Side-chain replacements in a minibinder against an archaeal dihydrofolate reductase

This site on an archaeal dihydrofolate reductase presents mixed chemistry. A helix displays phenylalanines between lysines, and the neighbouring loops offer prolines, serines, basic side chains and exposed backbone. A binder has to cover the nonpolar surface without stranding polar groups away from water. The binder here is a 72-residue minibinder with three helices.

Target sequence: MKELVIIVAAAENGVIGQGGKIPWHFKEDFQRFKQMTLGYPCIMGRKTYESLPSSSRPLPGRENIVLTRSPDFNEAGVVIKSSLEDAIRYCKGLAFIIGGQRVYEEGMKFADRIELTRVKGEYEGDTFFPKIDESVWELVSTDDREKFSFMTYVRRKHDAP

Starting binder sequence: ESLYDMVKEEYEAHRDILDAYKKDPSGYTLTREQKALFEAFTAAEKAKAEGGDSIDKIAQNFFIAFGGSSSQ

All structures and binding outcomes are computed predictions, not measurements. Each candidate is made from and compared with the baseline, the best design up to that point. Residues belong to the binder unless assigned to the target.

The first candidate carries Ile55Ala in helix 3, where the isoleucine has no consistent contact with the target. The replacement is predicted to weaken binding. The variant cannot be placed reliably on the target, and the contacts do not explain the loss. The starting design remains the baseline.

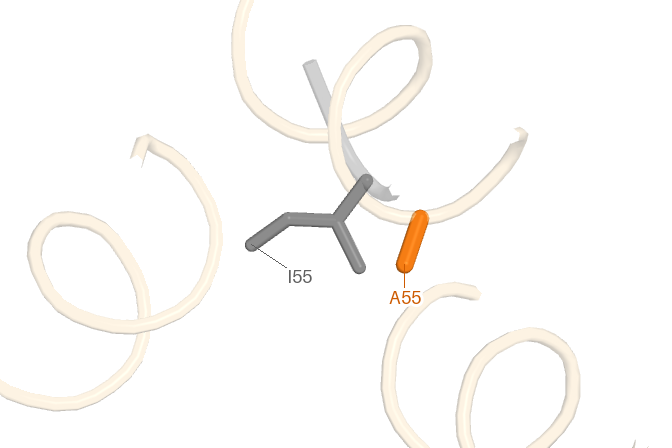
Ile55Ala, with the old side chain in gray and the new in orange; target residues, blue in close-ups, are too distant to appear here. Each close-up shows one of several predicted models, with close polar atoms joined by dashes; a bond that most other predictions lack is treated as absent in the text.

Glu9Asp/Arg32Tyr alters two charged residues. Glu9 in helix 1 forms a salt bridge with target Lys27, while Arg32 in helix 2 hydrogen-bonds to the backbone of target Ser55, Arg57 and Pro58 and rests against target Pro60. Versus the baseline, this variant is probably the weaker binder, and it is dropped. Its binding mode is uncertain. Tyrosine cannot reproduce arginine's array of hydrogen-bond donors, but the shorter acid may also contribute.

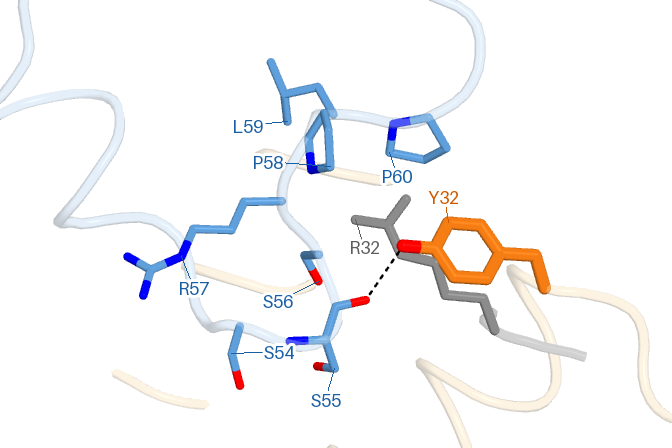
Arg32Tyr beside the target loop from Ser54 to Pro60.

Ser70Asp changes a serine in the C-terminal tail that hydrogen-bonds to target Gln31. The predicted hold on the target is neither appreciably tighter nor looser, so the baseline stands. Asp70 forms a salt bridge with target Lys27 instead, and Leu3 gains a backbone hydrogen bond to target His25. The exchange of polar contacts appears roughly even.

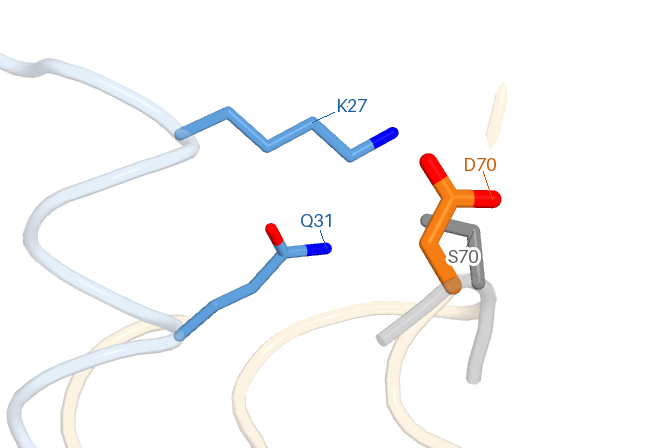
Ser70Asp with target Lys27 and Gln31.

Leu3Arg puts a charge in helix 1, where leucine lies against target His25. It weakens predicted binding and is not kept. No dependable complex emerges, though a long cationic side chain plausibly suits the histidine ring less well than a compact hydrocarbon.

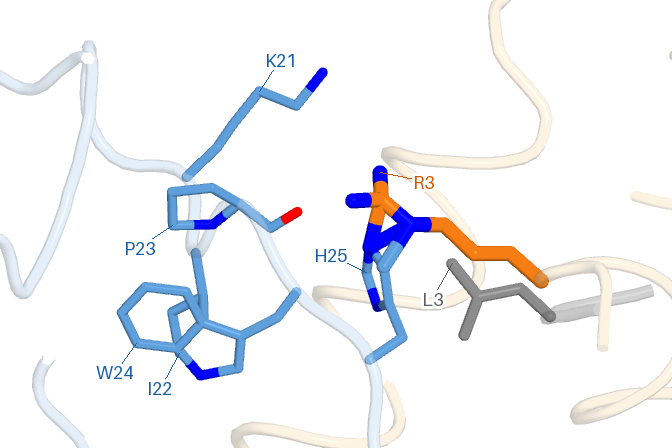
Leu3Arg near target residues Lys21 to His25.

Leu3Ile/Asn61Ala changes the same leucine together with a helix 3 asparagine that contacts target Pro53. This variant is predicted to be the stronger binder and becomes the baseline. Ile3 stays against target His25 and adds a backbone hydrogen bond to it. Ala61 still meets target Pro53, whose nonpolar ring may prefer a methyl group to an amide. Either replacement could account for the gain, which comes despite the loss of the Asp56 salt bridge to target Lys21 and the Ser70 bond to target Gln31.

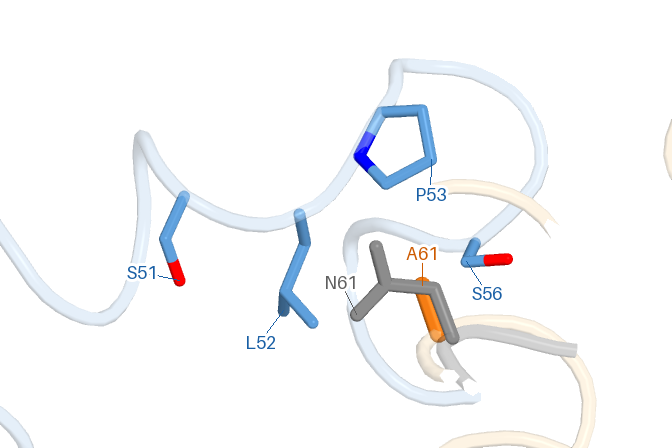
Asn61Ala with target Leu52, Pro53 and Ser56.

Phe63His/Phe66Tyr makes two helix 3 rings more polar. Phe63 lies against target Phe30, and Phe66 covers target Pro60 while its backbone bonds to target Lys34. The computed hold is far looser, and both phenylalanines stay. The variant has no reliable placement. Burying polar groups on nonpolar surface may be costly, but this pair does not show which ring matters.

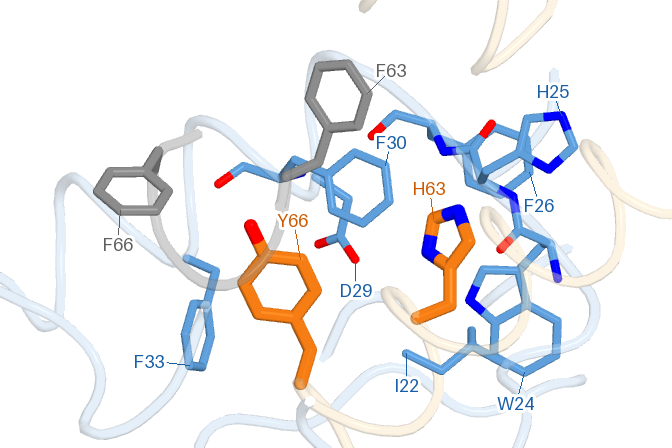
Phe63His/Phe66Tyr laid onto the earlier design's pose, with target Trp24, Phe30 and Phe33.

Arg32Phe/Glu39Trp brings aromatics into helix 2. Arg32 bonds to the backbone of target Arg57 and Pro58, and Glu39 hydrogen-bonds to target Ser55. The pair greatly weakens predicted binding and is discarded. The new contacts cannot be assigned with confidence, but losing polar attachments to this target loop is a likely cause.

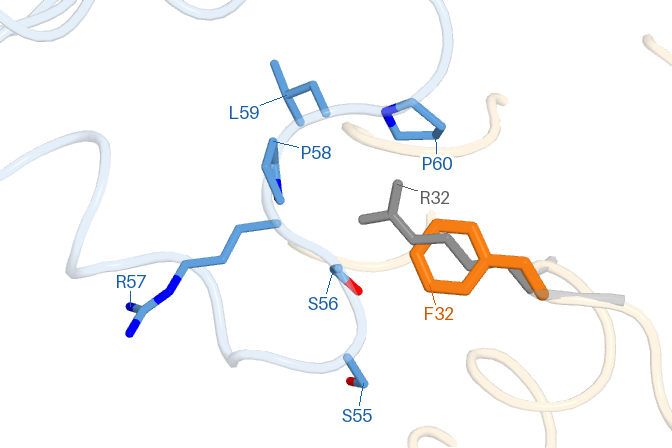
Arg32Phe beside target residues Ser55 to Pro60.

Lys57Glu/Ala65Val lies in helix 3. Lys57 contacts target Lys21, while Ala65 fits against target Ser56 and Pro60 and bonds through its backbone to target Arg62. Versus the baseline, the variant is expected to bind far more weakly, and it is set aside. No clear binding mode is found. Valine may crowd a space sized for alanine, although the charge reversal could share the blame.

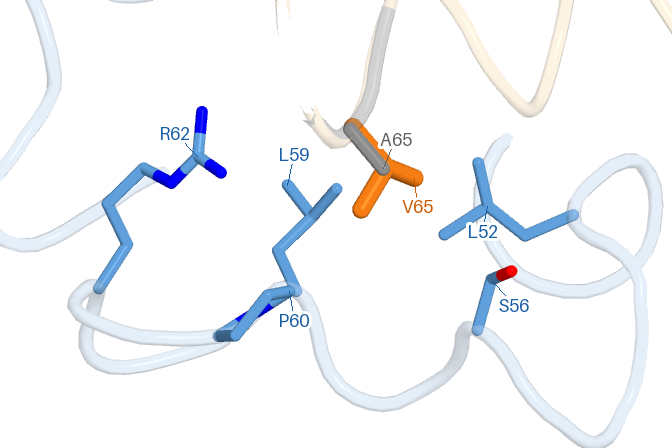
Ala65Val among target Leu52, Ser56, Leu59, Pro60 and Arg62.

Phe41Tyr/Gly68Pro changes a helix 2 residue with no persistent target contact and a glycine just past helix 3 that grazes target Gln31. The modelled hold is tighter, and both replacements enter the baseline. Tyr41 stays out of the interface, whereas Pro68 settles against target Lys27, Phe30 and Gln31. Asp56 regains its salt bridge to target Lys21 and the Ile64 backbone bonds to target Arg62, while Arg32 and Ala65 lose their packing with target Pro60. Proline plausibly adds nonpolar surface and stiffens the tail, but this candidate does not isolate it.

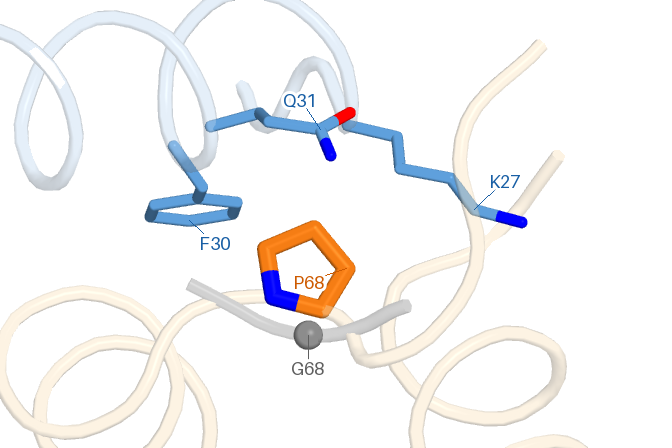
Gly68Pro with target Lys27, Phe30 and Gln31.

Ser2Gly/Phe63Val trims an N-terminal serine that brushes target His25 and the ring that meets target Phe30. The pair is predicted to weaken binding and is not retained. Both new residues keep the same partners. Packing appears elsewhere, including Ile58 against target Pro53, but Asp56 releases target Lys21 and the Ile64 bond to target Arg62 disappears. Valine may cover the target ring less well, and glycine may add unwanted flexibility.

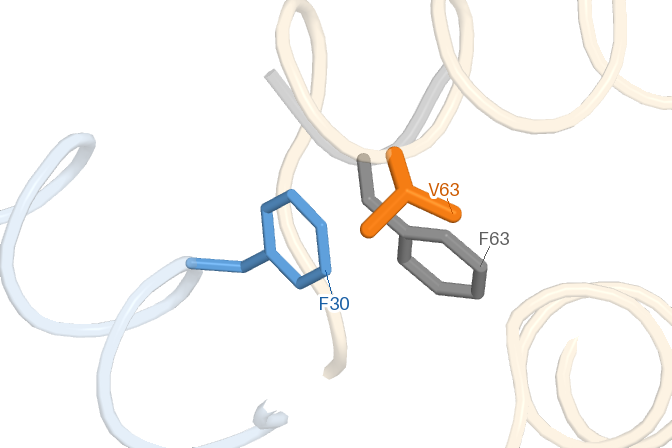
Phe63Val next to target Phe30.

Gln60Arg/Pro68Lys adds two positive charges. Gln60 in helix 3 lies against target Ile22 and hydrogen-bonds to its backbone, and Pro68 contacts target Lys27, Phe30 and Gln31. The variant is predicted to be much the weaker binder, leaving the baseline unchanged. Its position on the target is unresolved. Arginine may be too long for the glutamine's place, and lysine would bring like charge toward target Lys27.

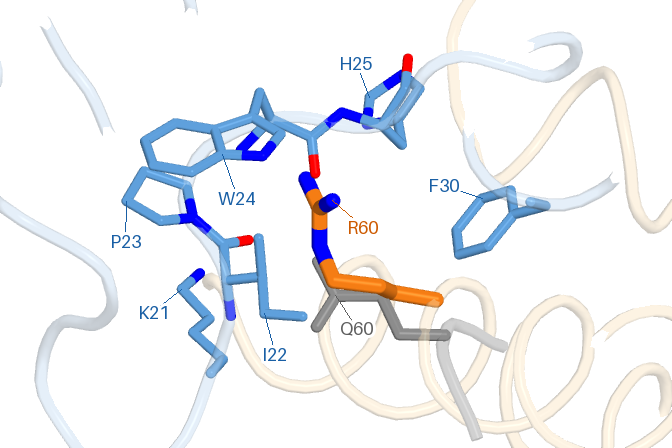
Gln60Arg laid onto the earlier design's pose, with target Ile22, Trp24 and Phe30.

Glu1Met/Gln72Ile makes both end residues nonpolar. Glu1 has a backbone hydrogen bond to target His25 and a salt bridge to target Lys27, which Gln72 only skims. The computed hold is about the same, and neither replacement is adopted. Met1 merely brushes target His25 and Ile72 finds no lasting partner, suggesting that the terminal contacts contribute little.

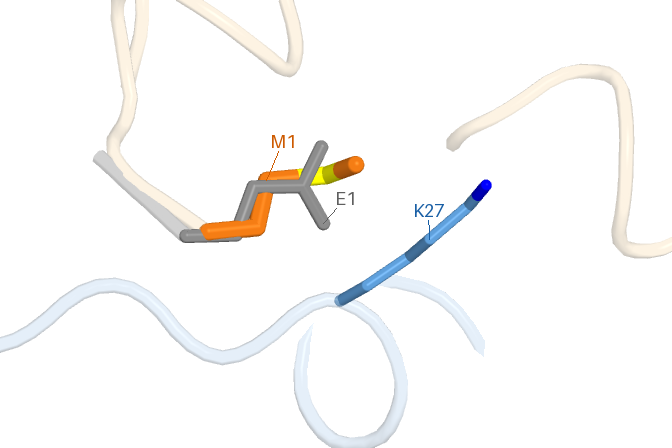
Glu1Met near target Lys27.

Ile55Ala/Ser70Asp combines two replacements seen singly before. Ile55 has no regular target contact, and Ser70 now lightly touches target Lys27 and Gln31. The pair improves predicted binding and is carried forward. Neither new residue engages the target steadily, so the contacts offer no explanation. In the starting design Ile55Ala is unfavorable and Ser70Asp neutral, which suggests that their effects depend on the surrounding sequence.

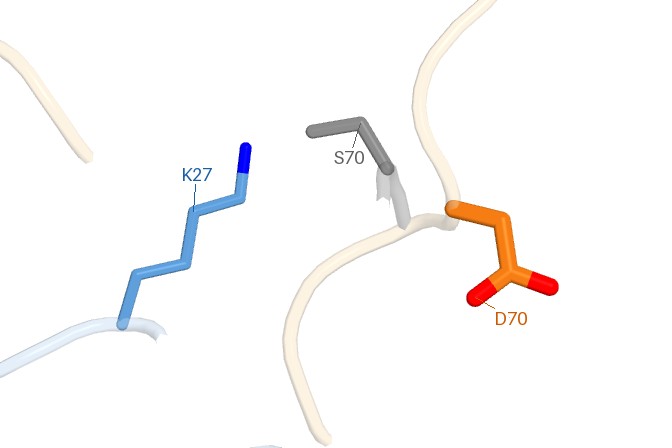
Ser70Asp with target Lys27.

Arg32Phe/Ser69Arg replaces the arginine bonded to the backbone of target Ser55, Arg57 and Pro58, along with a tail serine that grazes target Gln31. Versus the baseline, this variant is modelled as a far weaker binder and is rejected. Phe32 lies against target Pro60 but has no side-chain donors, and Arg69 remains marginal. Ala36 and Glu39 lose their contacts with target Ser55, and Ile3 its bond to target His25. Every candidate lacking Arg32 fares worse, pointing to its hydrogen bonds, although each carries a second replacement.

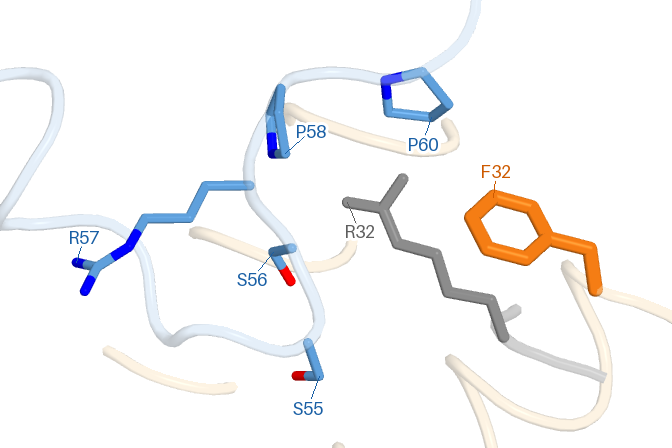
Arg32Phe with target Ser55, Arg57, Pro58 and Pro60.

Phe66Tyr, now alone, adds a hydroxyl to the ring covering target Pro60. The predicted hold is essentially unchanged, and Phe66 stays. Tyr66 preserves the existing contacts and adds a hydrogen bond to the backbone of target Ser55, which may only repay the cost of removing water from the hydroxyl. This tolerance makes His63 the likelier cause of the Phe63His/Phe66Tyr loss, though the baselines differ.

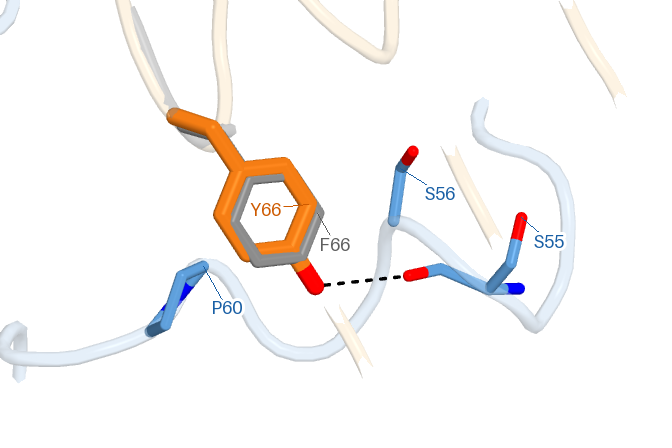
Phe66Tyr beside target Ser55, Ser56 and Pro60.

Met6Leu shortens a helix 1 side chain that lies against target His25, Lys27 and Phe30. It improves computed binding and joins the baseline. Leu6 only skims target His25 and Phe30, and Ile58 gains contact with target Pro53. Polar links are lost from Arg32, Asp56 and Lys57 to target Ser55, Lys21 and Gly19, respectively. These contacts do not readily explain the gain; the less flexible leucine may help the helices settle.

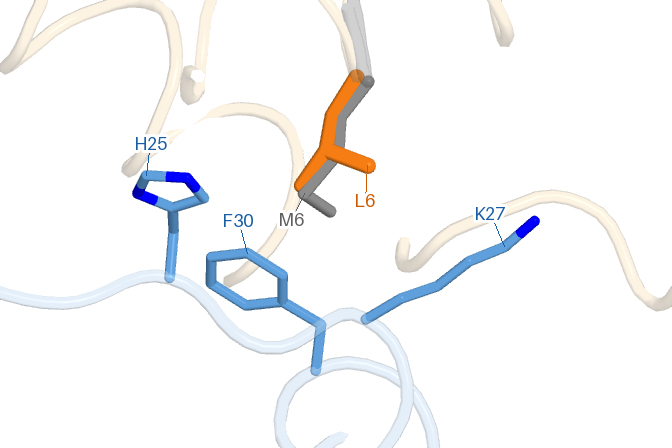
Met6Leu with target His25, Lys27 and Phe30.

Pro68Gly restores the original glycine where proline rests on target Lys27, Phe30 and Gln31. The variant is predicted to be by far the weaker binder, so Pro68 remains. Gly68 keeps only a glancing contact with target Gln31. Arg32 loses its bond to target Arg57 and Ile58 leaves target Pro53, although the Asp56 salt bridge returns. This reversal isolates the value of proline, which probably comes from both packing and backbone rigidity.

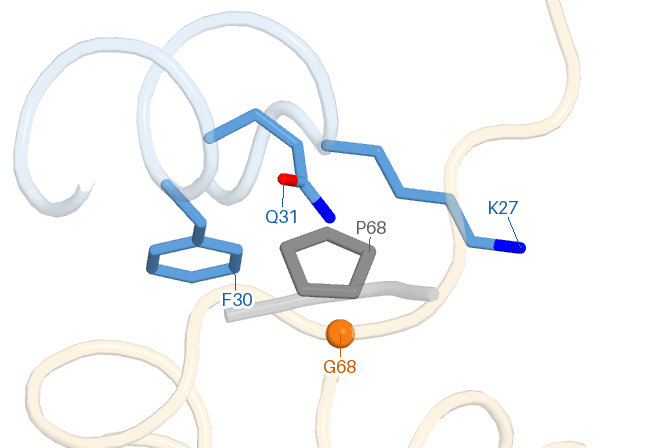
Pro68Gly with target Lys27, Phe30 and Gln31.

Glu9Asp/Ser69Asp changes two peripheral residues, which lightly touch target Lys27 and Gln31, respectively. The expected hold is looser, and the baseline stands. Asp9 has no steady partner and Asp69 only brushes target Lys27 and Gln31, while Asp56 regains its salt bridge. These small shifts leave the loss unexplained, though aspartate at position 9 may support the helix less well than glutamate.

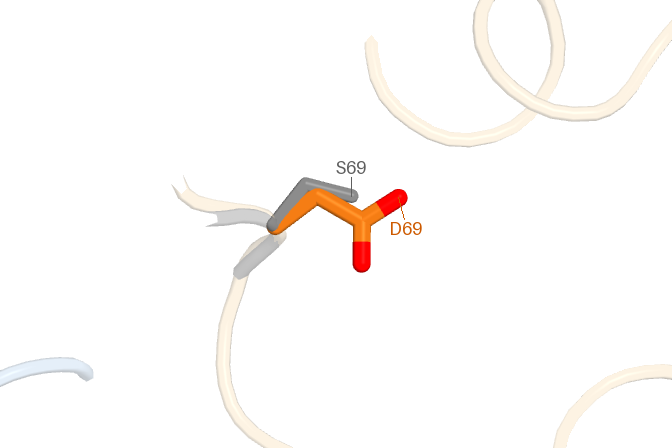
Ser69Asp, with no target residue near enough to be drawn.

Glu1Leu/Lys57Glu replaces the glutamate whose backbone bonds to target His25 and the lysine lying along target Gly20 and Lys21. The pair is predicted to weaken binding and is not kept. Leu1 grazes target His25, Glu57 contacts only target Lys21, and Gln60 gains a bond to the backbone of target Trp24. The new acid forms no salt bridge. Because methionine appears tolerated at position 1, reduced packing at position 57 is the likelier cause.

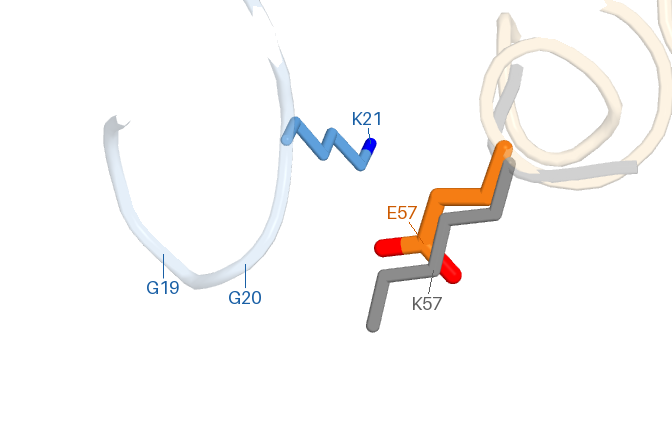
Lys57Glu beside target Gly19, Gly20 and Lys21.

The best design overall carries Leu3Ile/Met6Leu/Phe41Tyr/Ile55Ala/Asn61Ala/Gly68Pro/Ser70Asp. It is predicted to bind far better than the starting design, and its interface is modelled with confidence.

Final binder sequence: ESIYDLVKEEYEAHRDILDAYKKDPSGYTLTREQKALFEAYTAAEKAKAEGGDSADKIAQAFFIAFGPSDSQ

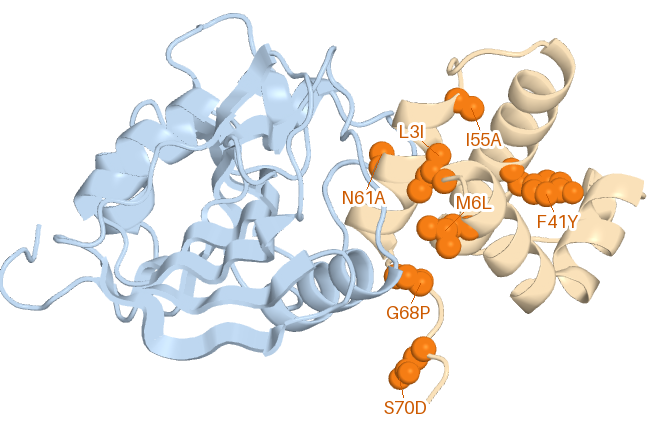
The final complex, with the target in pale blue, the binder in pale orange and side chains that differ from the start as orange spheres.

The predictions favor an interface built on helix 3. Phe63 and Ile64 provide large nonpolar side chains against target Phe30, with Ile64 also reaching target Phe33, and Ile58 and a small Ala61 meet target Pro53. Position 65 appears to suit a small residue, while position 66 accepts phenylalanine or tyrosine over target Pro60. Proline at position 68 and leucine at position 6 have the most direct support, each from a single replacement, and an aliphatic residue at position 3 suits target His25.

Around this core, the favored polar side chains bond to target backbone: Arg32 to target Arg57 and Pro58, and Gln60 to target Ile22. The predictions disfavor glycine at 68 and arginine at 3. With the caution due to paired replacements, they also disfavor aromatics at 32, arginine at 60, histidine or valine at 63, valine at 65, lysine at 68, glutamate at 57 and aspartate at 9. Although the site is rich in basic residues, extra salt bridges do not reliably improve predicted binding, and close nonpolar fit and backbone hydrogen bonds appear to matter more.